# Reshaping a minibinder against a PB1 domain

The target is a PB1 domain-containing protein from *Rhododendron griersonianum*.

Target sequence: MSTTPRKLMCFCYSGGERMANADGSLGKYMGGVSEATVIEDGISFEELVVKICSRMDMSPDGKSLFYSTSKDKSKHLHMRDVDGVSMMFYLNEDEVDIFVEEETLANTPKECNISSSDTILKRLLF

Starting binder sequence: SKKKLSAREQLRKLNKEAVERLEKIYRNLIELKEEYKELKKEGGFEEYRKEIKKRMFKNLEEILEIFDKYRVSRSERSEFVELARKIRNL

Predicted complex (target, then binder):
């Protein structure tokens, strides 16, 4: 049973990359920029994207969000909708890492002849 | 030309009362941080260290709320974000 709406302190990262540990798991975020903000349980996915991108001085368009947990920093979980936001709040108690990445389906048409089918194959492989 | 103002100096232009509140919160945050470090150095006190860290996060939340209310620029928030990261990694 929920009591009052919980808050999470979100550490947000963009423009860098996660380094692999010796065992192949994902590790520390290196480079780029970081920000911090507070979110409340009940925020919609769209509101979350806007809030995080606003704090990072970025457009929300074409962005994907991923998160890890303090219990397992090797996680890189894709958050795409309200269920993803709910899962993030369920898996975290006080704080969370959120990674802002460019969507692989950016609106820039690089190769019109192959863009849709090549993109689908890349999605299936990841 | 003039150097860029720090976040503290920018807030002074906006509201003296908010600056005084921020300075009090910041001092409390630093005291908690030092207490945490001493306890970690001594070893043990895990429950107390967790409570201190929770209180530090509450102070960080209050600072962020003030920054939002007075619309402190993101470039000037960067020093605070680095402090928040350091506190997280204690």
């Amino acid at each position: 049973m929920s009591t009052t709406p919980r808050k999470l302190m979100c550490f947000c990262y963009s423009g860098g990359e996660r380094m692999a540990n010796a065992d192949g798991s994902l590790g520390k975020y290196m480079g780029g920029v970081s920000e911090a903000t507070v979110i409340e349980d009940g925020i919609s996915f769209e509101e979350l994207v806007v809030k995080i991108c606003s704090r990072m001085d970025m457009s929300p368009d074409g962005k994907s969000l991923f998160y890890s947990t303090s219990k397992d920093k090797s996680k890189h979980l894709h958050m795409r909708d309200v269920d993803g936001v709910s899962m993030m709040f369920y898996l975290n108690e006080d704080e969370v890492d959120i990674f802002v990445e460019e969507e692989t389906l950016a609106n820039t048409p690089k190769e019109c002849n192959i863009s849709s089918s090549d993109t689908i194959l890349k999605r299936l492989l990841f | 030309s003039k150097k860029k103002l720090s976040a503290r100096e920018q807030l002074r232009k906006l509201n003296k009362e908010a600056v005084e509140r921020l300075e009090k919160i910041y001092r409390n945050l630093i005291e908690l941080k030092e207490e945490y470090k001493e306890l970690k150095k001594e070893g043990g006190f895990e429950e107390y260290r967790k409570e201190i860290k929770k209180r530090m996060f509450k102070n960080l939340e209050e600072i962020l709320e003030i920054f939002d209310k007075y619309r402190v620029s993101r470039s000037e928030r960067s020093e605070f974000v680095e402090l928040a990261r350091k506190i997280r990694n204690l």

All structures and binding effects described here come from computation, not from measurement.

## Around the target's Arg55

Trial 1 made the swaps D68S and R77T in the starting binder, and was predicted to destabilize the complex. Asp68, on binder helix 3, had formed a salt bridge with target Arg55. Arg77, on helix 4, had rested against that same arginine despite their like charges. The variant could not be placed reliably on the target, so shortening both side chains may have cost more contact than relief from repulsion could repay. The parent, meaning the best design so far, stayed the same.

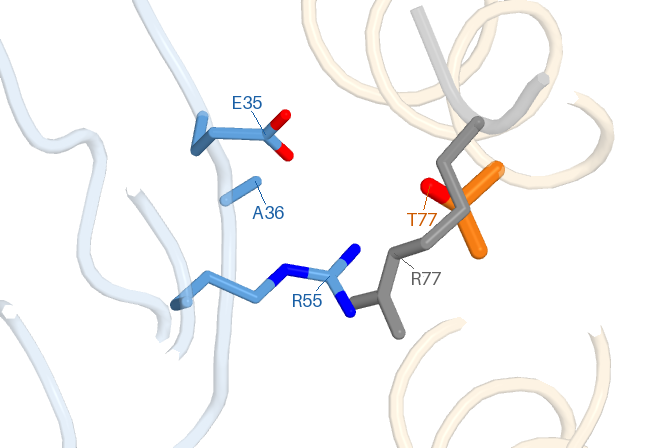
R77T near target Glu35, Ala36 and Arg55, with the old side chain gray, the new one orange and target residues blue, as in all close-ups. Dashes in these pictures mark polar contacts in a single prediction; only those that persist from model to model count as bonds in the text.

Trial 2 introduced K50R and D68L, and predicted binding improved. Leu68 replaced the salt bridge with packing against target Arg55, plausible because arginine has a hydrocarbon stem beneath its charged tip. Position 50, on helix 3, made no lasting contact before or after. The binder also shifted: its Phe80 reached target Met9 and Ala36, its Glu61 moved from target Val38 to Met9, and its Arg85 left target Phe11. Neither swap was tested alone, and both were carried into the new parent.

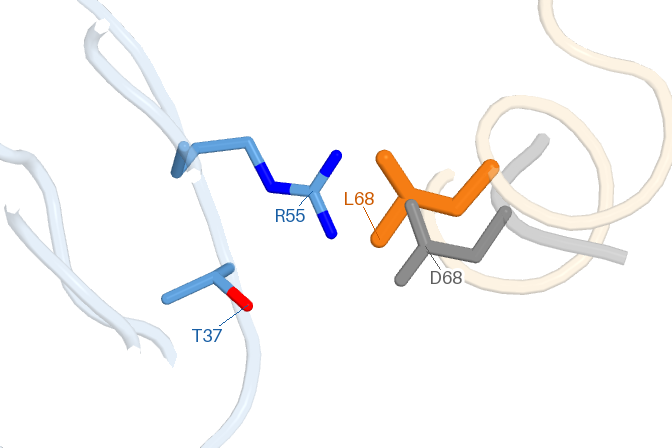
D68L beside target Thr37 and Arg55, with the old binder superimposed on the new pose.

## Along the target's strands and their edges

In trial 3, K54N and V81R brought a large predicted loss of binding. Binder Lys54 on helix 3 had formed a salt bridge with target Glu93, which neutral asparagine cannot do. Val81 on helix 4 had sat against target Glu35. Although arginine might seem a natural partner for that acid, it may have been too long for a space that suited valine. No dependable pose emerged to show which swap mattered more.

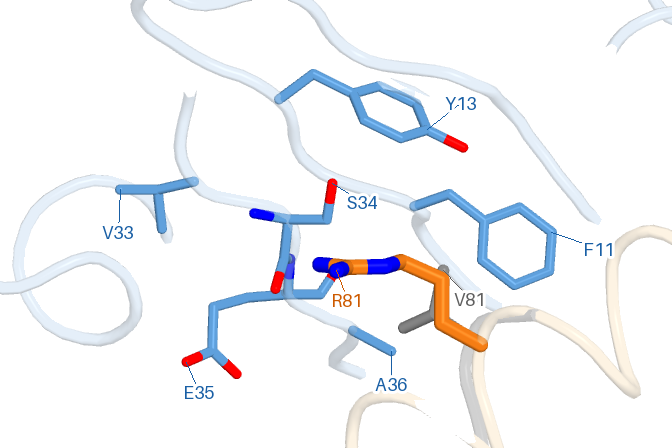
V81R among target Phe11, Tyr13 and Val33 to Ala36, with the variant overlaid on the parent's pose.

The L64P and E65L variant of trial 4 was predicted to engage the target far less strongly than the parent did. Binder Leu64 had lain across target Ala36 and Thr37, whereas Glu65 had no persistent partner in this parent. Proline lacks the backbone hydrogen that a helix needs and offers less packing surface, making it the likelier reason that the variant found no settled position.

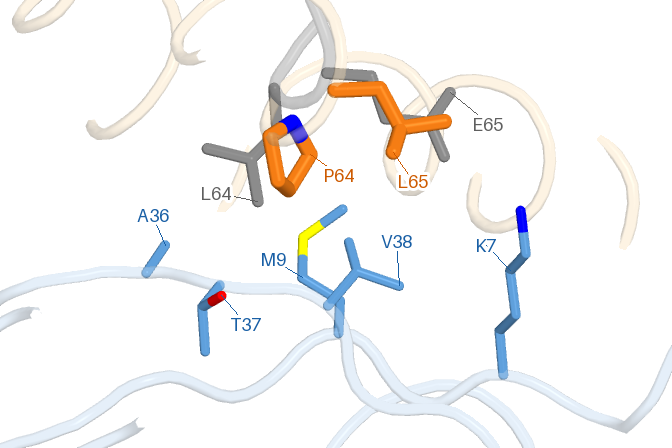
L64P and E65L near target Lys7, Met9 and Ala36 to Val38, with the variant overlaid on the parent's pose.

With V81N and R88K, trial 5 was expected to bind less tightly than the parent. Asparagine put a polar group where binder Val81 had packed against target Glu35. Arg88, on helix 4, had touched target Phe11 and formed salt bridges with Glu95 and Asp97, though close to the target's positive Lys73. Lysine kept the charge without arginine's broad, flat tip. The pose became uncertain, and either swap could have been responsible.

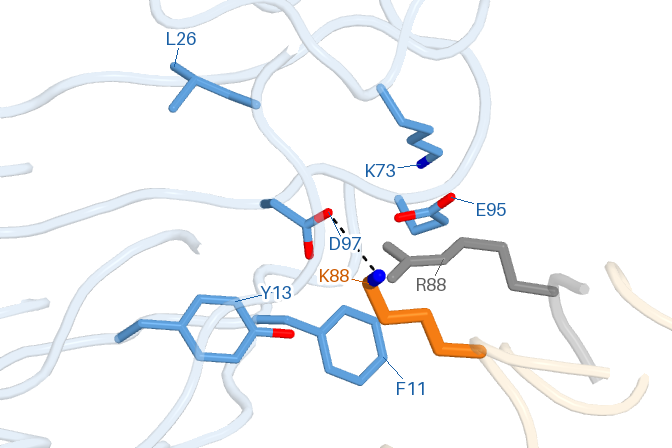
R88K near target Phe11, Lys73, Glu95 and Asp97.

For R74Q and R77Q in trial 6, the computed binding verdict was unfavorable. Both arginines, on binder helix 4, had formed salt bridges with target Glu35, and Arg74 also reached target Asp57. Glutamine can donate hydrogen bonds but has no charge. With no reliable pose for the variant, the simplest inference is that this acidic patch favored a positive partner.

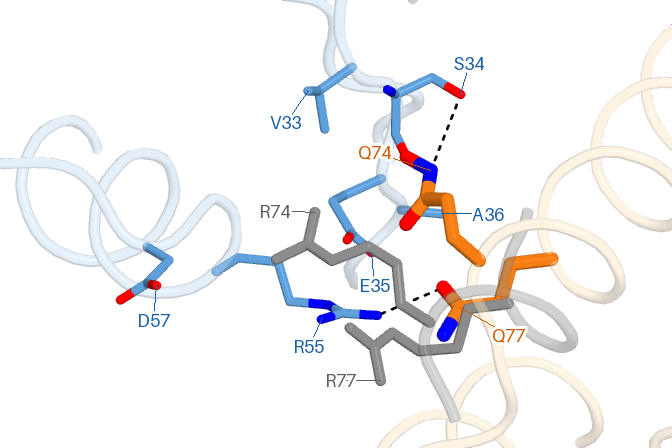
R74Q and R77Q near target Glu35, Arg55 and Asp57.

Trial 7 combined K54E and F80K, which greatly destabilized the modelled complex and left its geometry unresolved. Glutamate at binder position 54 turned an attraction to target Glu93 into a likely repulsion. Lysine at 80 put a charge where an aromatic ring had covered target Met9 and Ala36. Burying a charge against nonpolar groups is costly because nothing replaces the water it gives up.

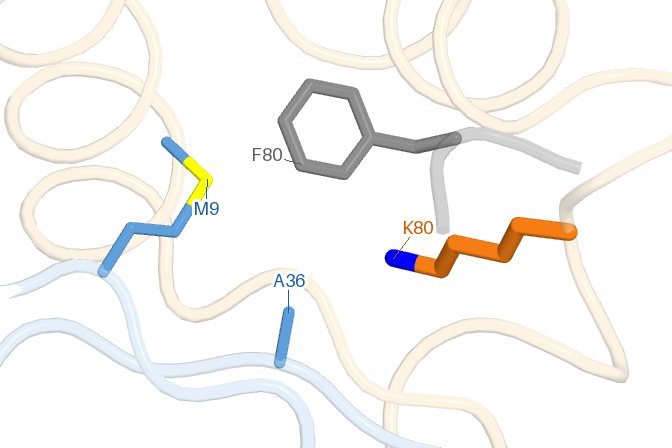
F80K beside target Met9 and Ala36, with the variant overlaid on the parent's pose.

Introducing E61D and R74H in trial 8 gave a decline in predicted binding. Binder Glu61 had leaned on target Met9, and aspartate keeps the charge with less reach. Histidine is shorter than arginine and mostly neutral, so it probably could not sustain Arg74's salt bridges to target Glu35 and Asp57. The variant's placement was too uncertain to confirm either explanation.

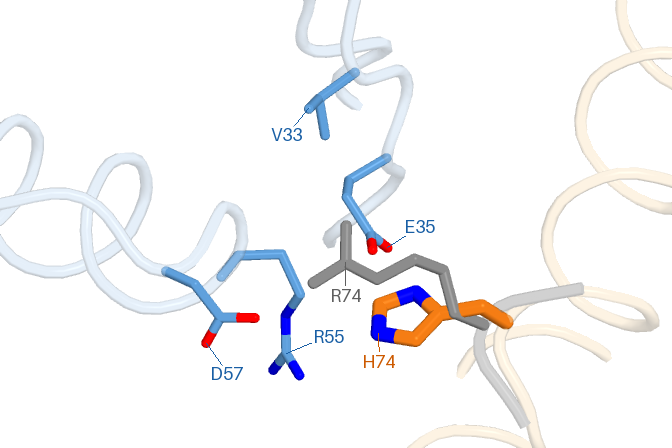
R74H near target Val33, Glu35, Arg55 and Asp57, with the variant overlaid on the parent's pose.

The outcome of trial 9, L60D with L68F, was a large loss of predicted binding. Binder Leu60 on helix 3 had met target Met9, a nonpolar neighbor ill suited to aspartate. Phenylalanine kept position 68 hydrophobic but was bulkier than the leucine that had lain along target Arg55. No clear pose was found, and the aspartate alone could have explained that, so the trial said little about Phe68.

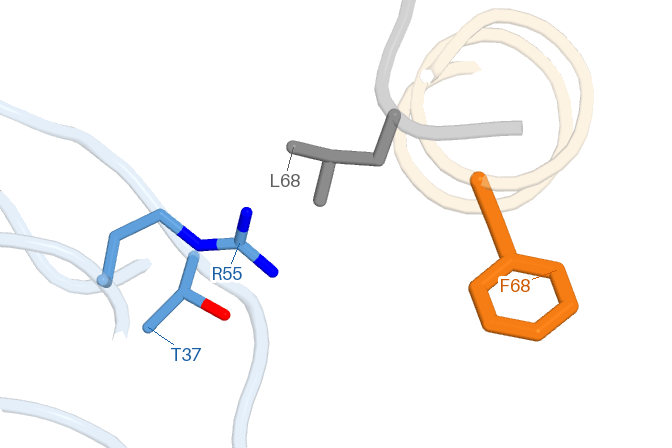
L68F beside target Thr37 and Arg55, with the variant overlaid on the parent's pose.

## The target's Asp94, Glu95 and neighboring surface

The R71K and R88S variant of trial 10 engaged the target more strongly than the parent in the predictions. Ser88 gave up arginine's salt bridges and its contact with target Phe11, but hydrogen-bonded to target Lys73 and Glu95. Removing a positive charge beside Lys73 may have helped. Position 71, in a binder loop, had no steady partner with either residue. Elsewhere, binder Arg50 and Glu61 gained salt bridges to target Glu93 and Lys7, respectively, and binder Phe57 reached target Asp94. This pair of swaps was kept in the new parent.

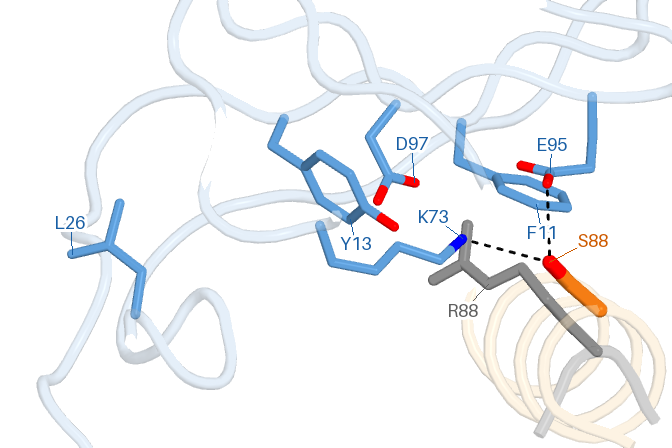
R88S near target Phe11, Lys73, Glu95 and Asp97.

Trial 11, with F57Q and F80Y, was expected to bind much less tightly than that parent. Phe57 on binder helix 3 had pressed against target Met9, Asp94 and Glu95, while Gln57 only grazed the area. Tyr80 did not keep the phenylalanine's hold on target Met9 and Ala36, perhaps because its hydroxyl fitted poorly there. Binder Lys53 gained a salt bridge to target Asp94 and binder Glu82 a hydrogen bond to target Tyr13, but these evidently did not compensate, and Arg50 lost its bridge to target Glu93.

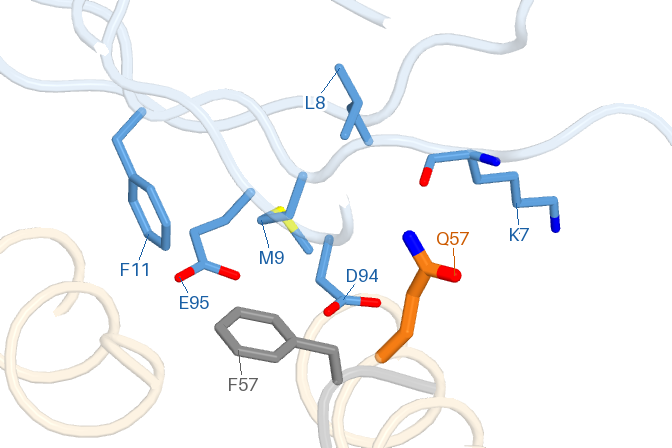
F57Q near target Lys7, Leu8, Met9, Asp94 and Glu95.

For F57N and E61M in trial 12, the predicted verdict on binding was unfavorable. Met61 traded the glutamate's salt bridge to target Lys7 for broad contact with Lys7, Leu8, Met9 and Val38, and binder Glu65 took over the bridge. However, Asn57 hardly reached target Met9 and Asp94, binder Phe80 lost its contacts, and Arg50 again parted from target Glu93. Extra packing at 61 apparently could not replace what the aromatic rings had supplied.

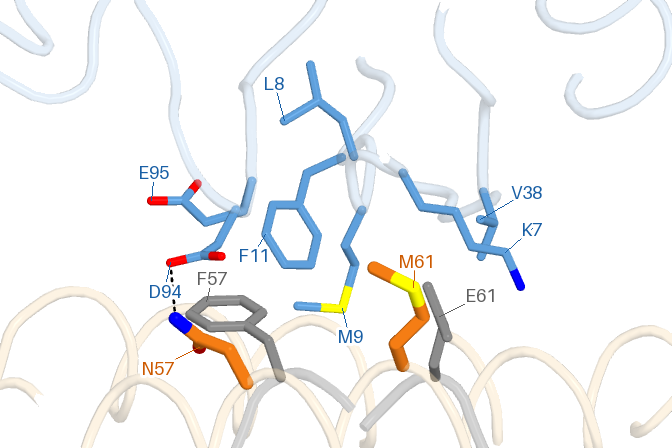
E61M and F57N near target Lys7, Leu8, Met9, Val38 and Asp94.

Trial 13 paired L68E with R77Y and was computed to destabilize the complex severely, leaving no trustworthy pose. Glu68 might in principle have paired with target Arg55, but it displaced the leucine that packed there. Tyr77 removed a like-charge encounter with Arg55, along with a salt bridge to target Glu35. Charges that looked better matched around Arg55 were not enough.

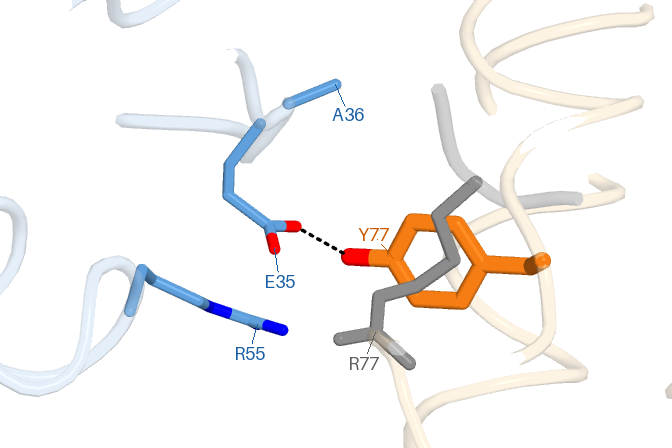
R77Y near target Glu35, Ala36 and Arg55.

With L68S and S88R introduced in trial 14, predicted binding declined sharply and the binder had no well-defined position. Serine was probably too small to cover target Arg55 as Leu68 had. Arg88 replaced the serine that hydrogen-bonded to target Lys73 and Glu95, returning a positive charge to that area. Earlier parents had docked with Arg88, which casts suspicion on position 68 without isolating it.

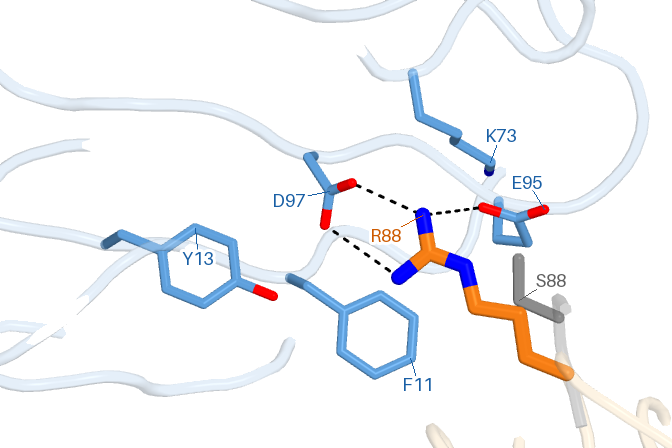
S88R near target Phe11, Lys73, Glu95 and Asp97.

## Around the target's Met9 and Phe11

In trial 15, S75E and S88L produced a large predicted gain in binding. Leu88 exchanged the serine's hydrogen bonds for contact with target Met9 while still resting on Glu95, plausibly extending the nonpolar cover over the methionine. Binder Phe57 left target Glu95 and reached Lys7 and Leu8, and binder Arg50 added a salt bridge to target Asp94. Position 75 on helix 4 had no steady target contact either way, though an indirect contribution could not be excluded. The variant became the parent.

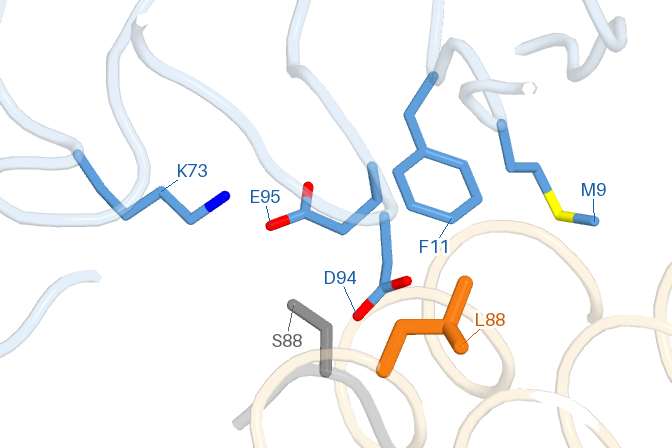
S88L near target Met9, Phe11, Lys73, Asp94 and Glu95.

Trial 16, the F57Y and E82S variant, was modelled as engaging the target far less strongly than the parent. Tyrosine added a hydroxyl to a binder ring nestled among target Lys7, Leu8, Met9 and Asp94. Glu82 on helix 4 had formed a salt bridge with target Arg18, touched Lys28 and hydrogen-bonded to the backbone of Tyr29. Serine lacks both the charge and the length for that network, and no convincing pose remained.

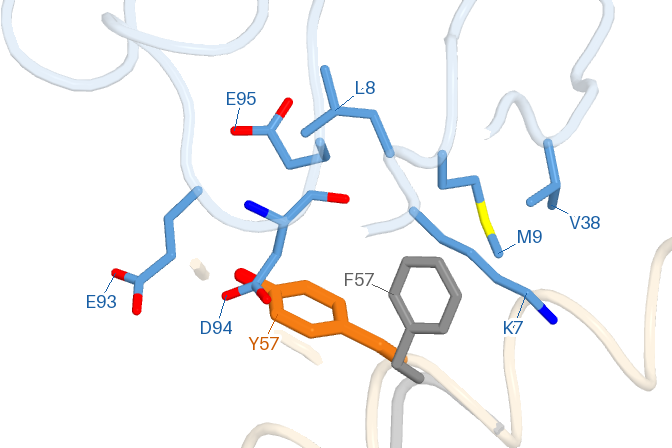
F57Y among target Lys7, Leu8, Met9 and Asp94, with the variant overlaid on the parent's pose.

Combining F57Y with A84L, trial 17 was expected to bind far less tightly, and again gave no reliable pose. Ala84 on binder helix 4 had sat against target Phe11, where leucine may have lacked room. Two large losses sharing Tyr57 suggested that its hydroxyl was unwelcome near target Met9, although each came with another plausible cause.

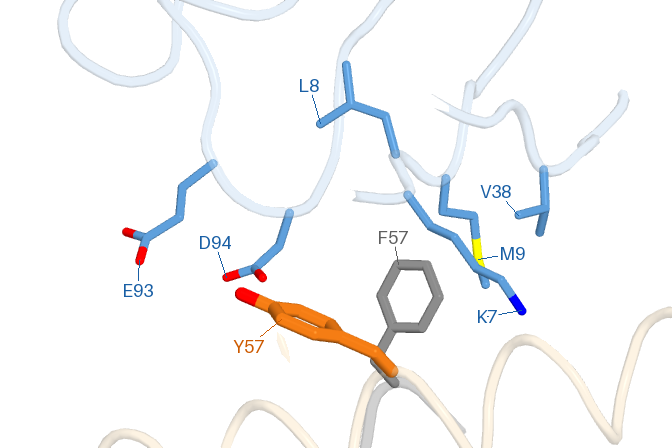
F57Y near target Lys7, Leu8, Met9, Val38 and Asp94, with the variant overlaid on the parent's pose.

For L60W and F80Y in trial 18, the computed binding verdict was strongly unfavorable. Trp60 touched target Phe11 and Ala36 in addition to the leucine's partner, Met9, but Tyr80 again lost the phenylalanine's contacts. The binder shifted, its Ser78 and Glu82 gaining hydrogen bonds to target Ser34 while its Arg50 separated from target Glu93 and Asp94. The two larger side chains may have crowded the space over Met9.

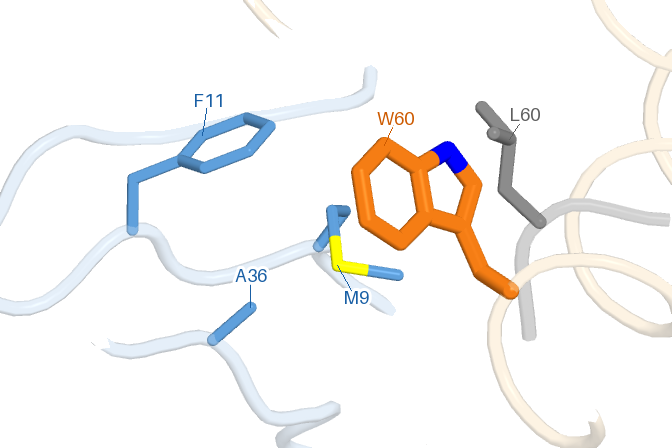
L60W beside target Met9, Phe11 and Ala36.

In trial 19, S78Y and L88F were predicted to destabilize the complex. On binder helix 4, Ser78 had only brushed target Ser34, whereas Tyr78 lay against it and hydrogen-bonded to the backbone of target Tyr29. Phe88 kept target Met9 and Glu95 and added Phe11 and Asp94. Nearby, binder Asn89 lost target Glu95, and binder Arg85 traded packing on target Asp97 for a hydrogen bond to Tyr13. Those losses may have mattered, but the contacts do not clearly explain the result.

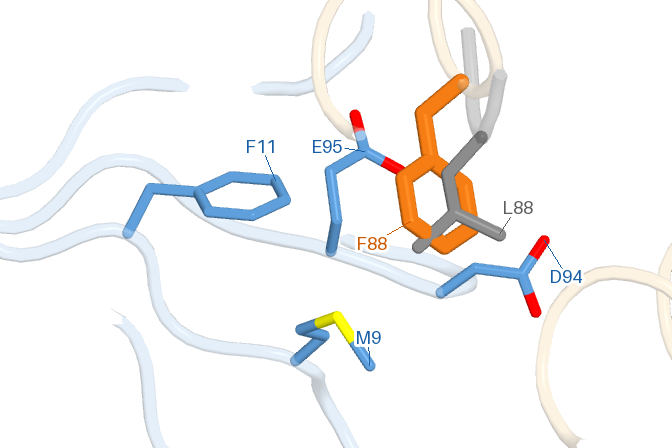
L88F near target Met9, Phe11, Asp94 and Glu95.

## The interface as a whole

The best design came from trial 15 and carried K50R, D68L, R71K, S75E and R88L, the last by way of serine. Its interface was modelled with confidence, and its predicted binding was far better than that of the starting binder.

Final binder sequence: SKKKLSAREQLRKLNKEAVERLEKIYRNLIELKEEYKELKKEGGFEEYRREIKKRMFKNLEEILEIFLKYKVSREERSEFVELARKILNL

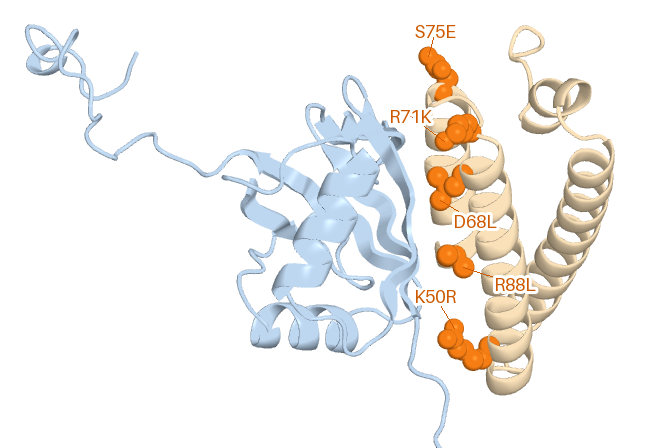
The final complex, with the target pale blue, the binder pale orange and side chains that differ from the start shown as orange spheres.

The predictions favor a closely fitted nonpolar center on binder helices 3 and 4. Binder Phe57, Leu60, Phe80 and Leu88 surround target Met9, Leu64 covers target Ala36 and Thr37, and the compact Val81 and Ala84 meet target Phe11. Leucine at binder position 68 is favored against target Arg55, showing that a charged residue can also offer a packing surface.

Around that center, the predictions favor long side chains of complementary charge: binder Arg50 and Lys53 for the target's Glu93 and Asp94 loop, Arg74 and Arg77 for target Glu35, Glu61 for target Lys7, Glu82 for target Arg18, and Arg85 for target Asp97.

Because swaps always came in pairs, advice on any one position remains an inference. The predictions argue against polar groups at 57 and 80, even a tyrosine hydroxyl, and against charge at 60, proline within helix 3, and shortening or neutralizing the salt-bridging residues. They also discourage extra bulk at 60, 81, 84 and 88, since a side chain that touched more of the target did not necessarily give better predicted binding.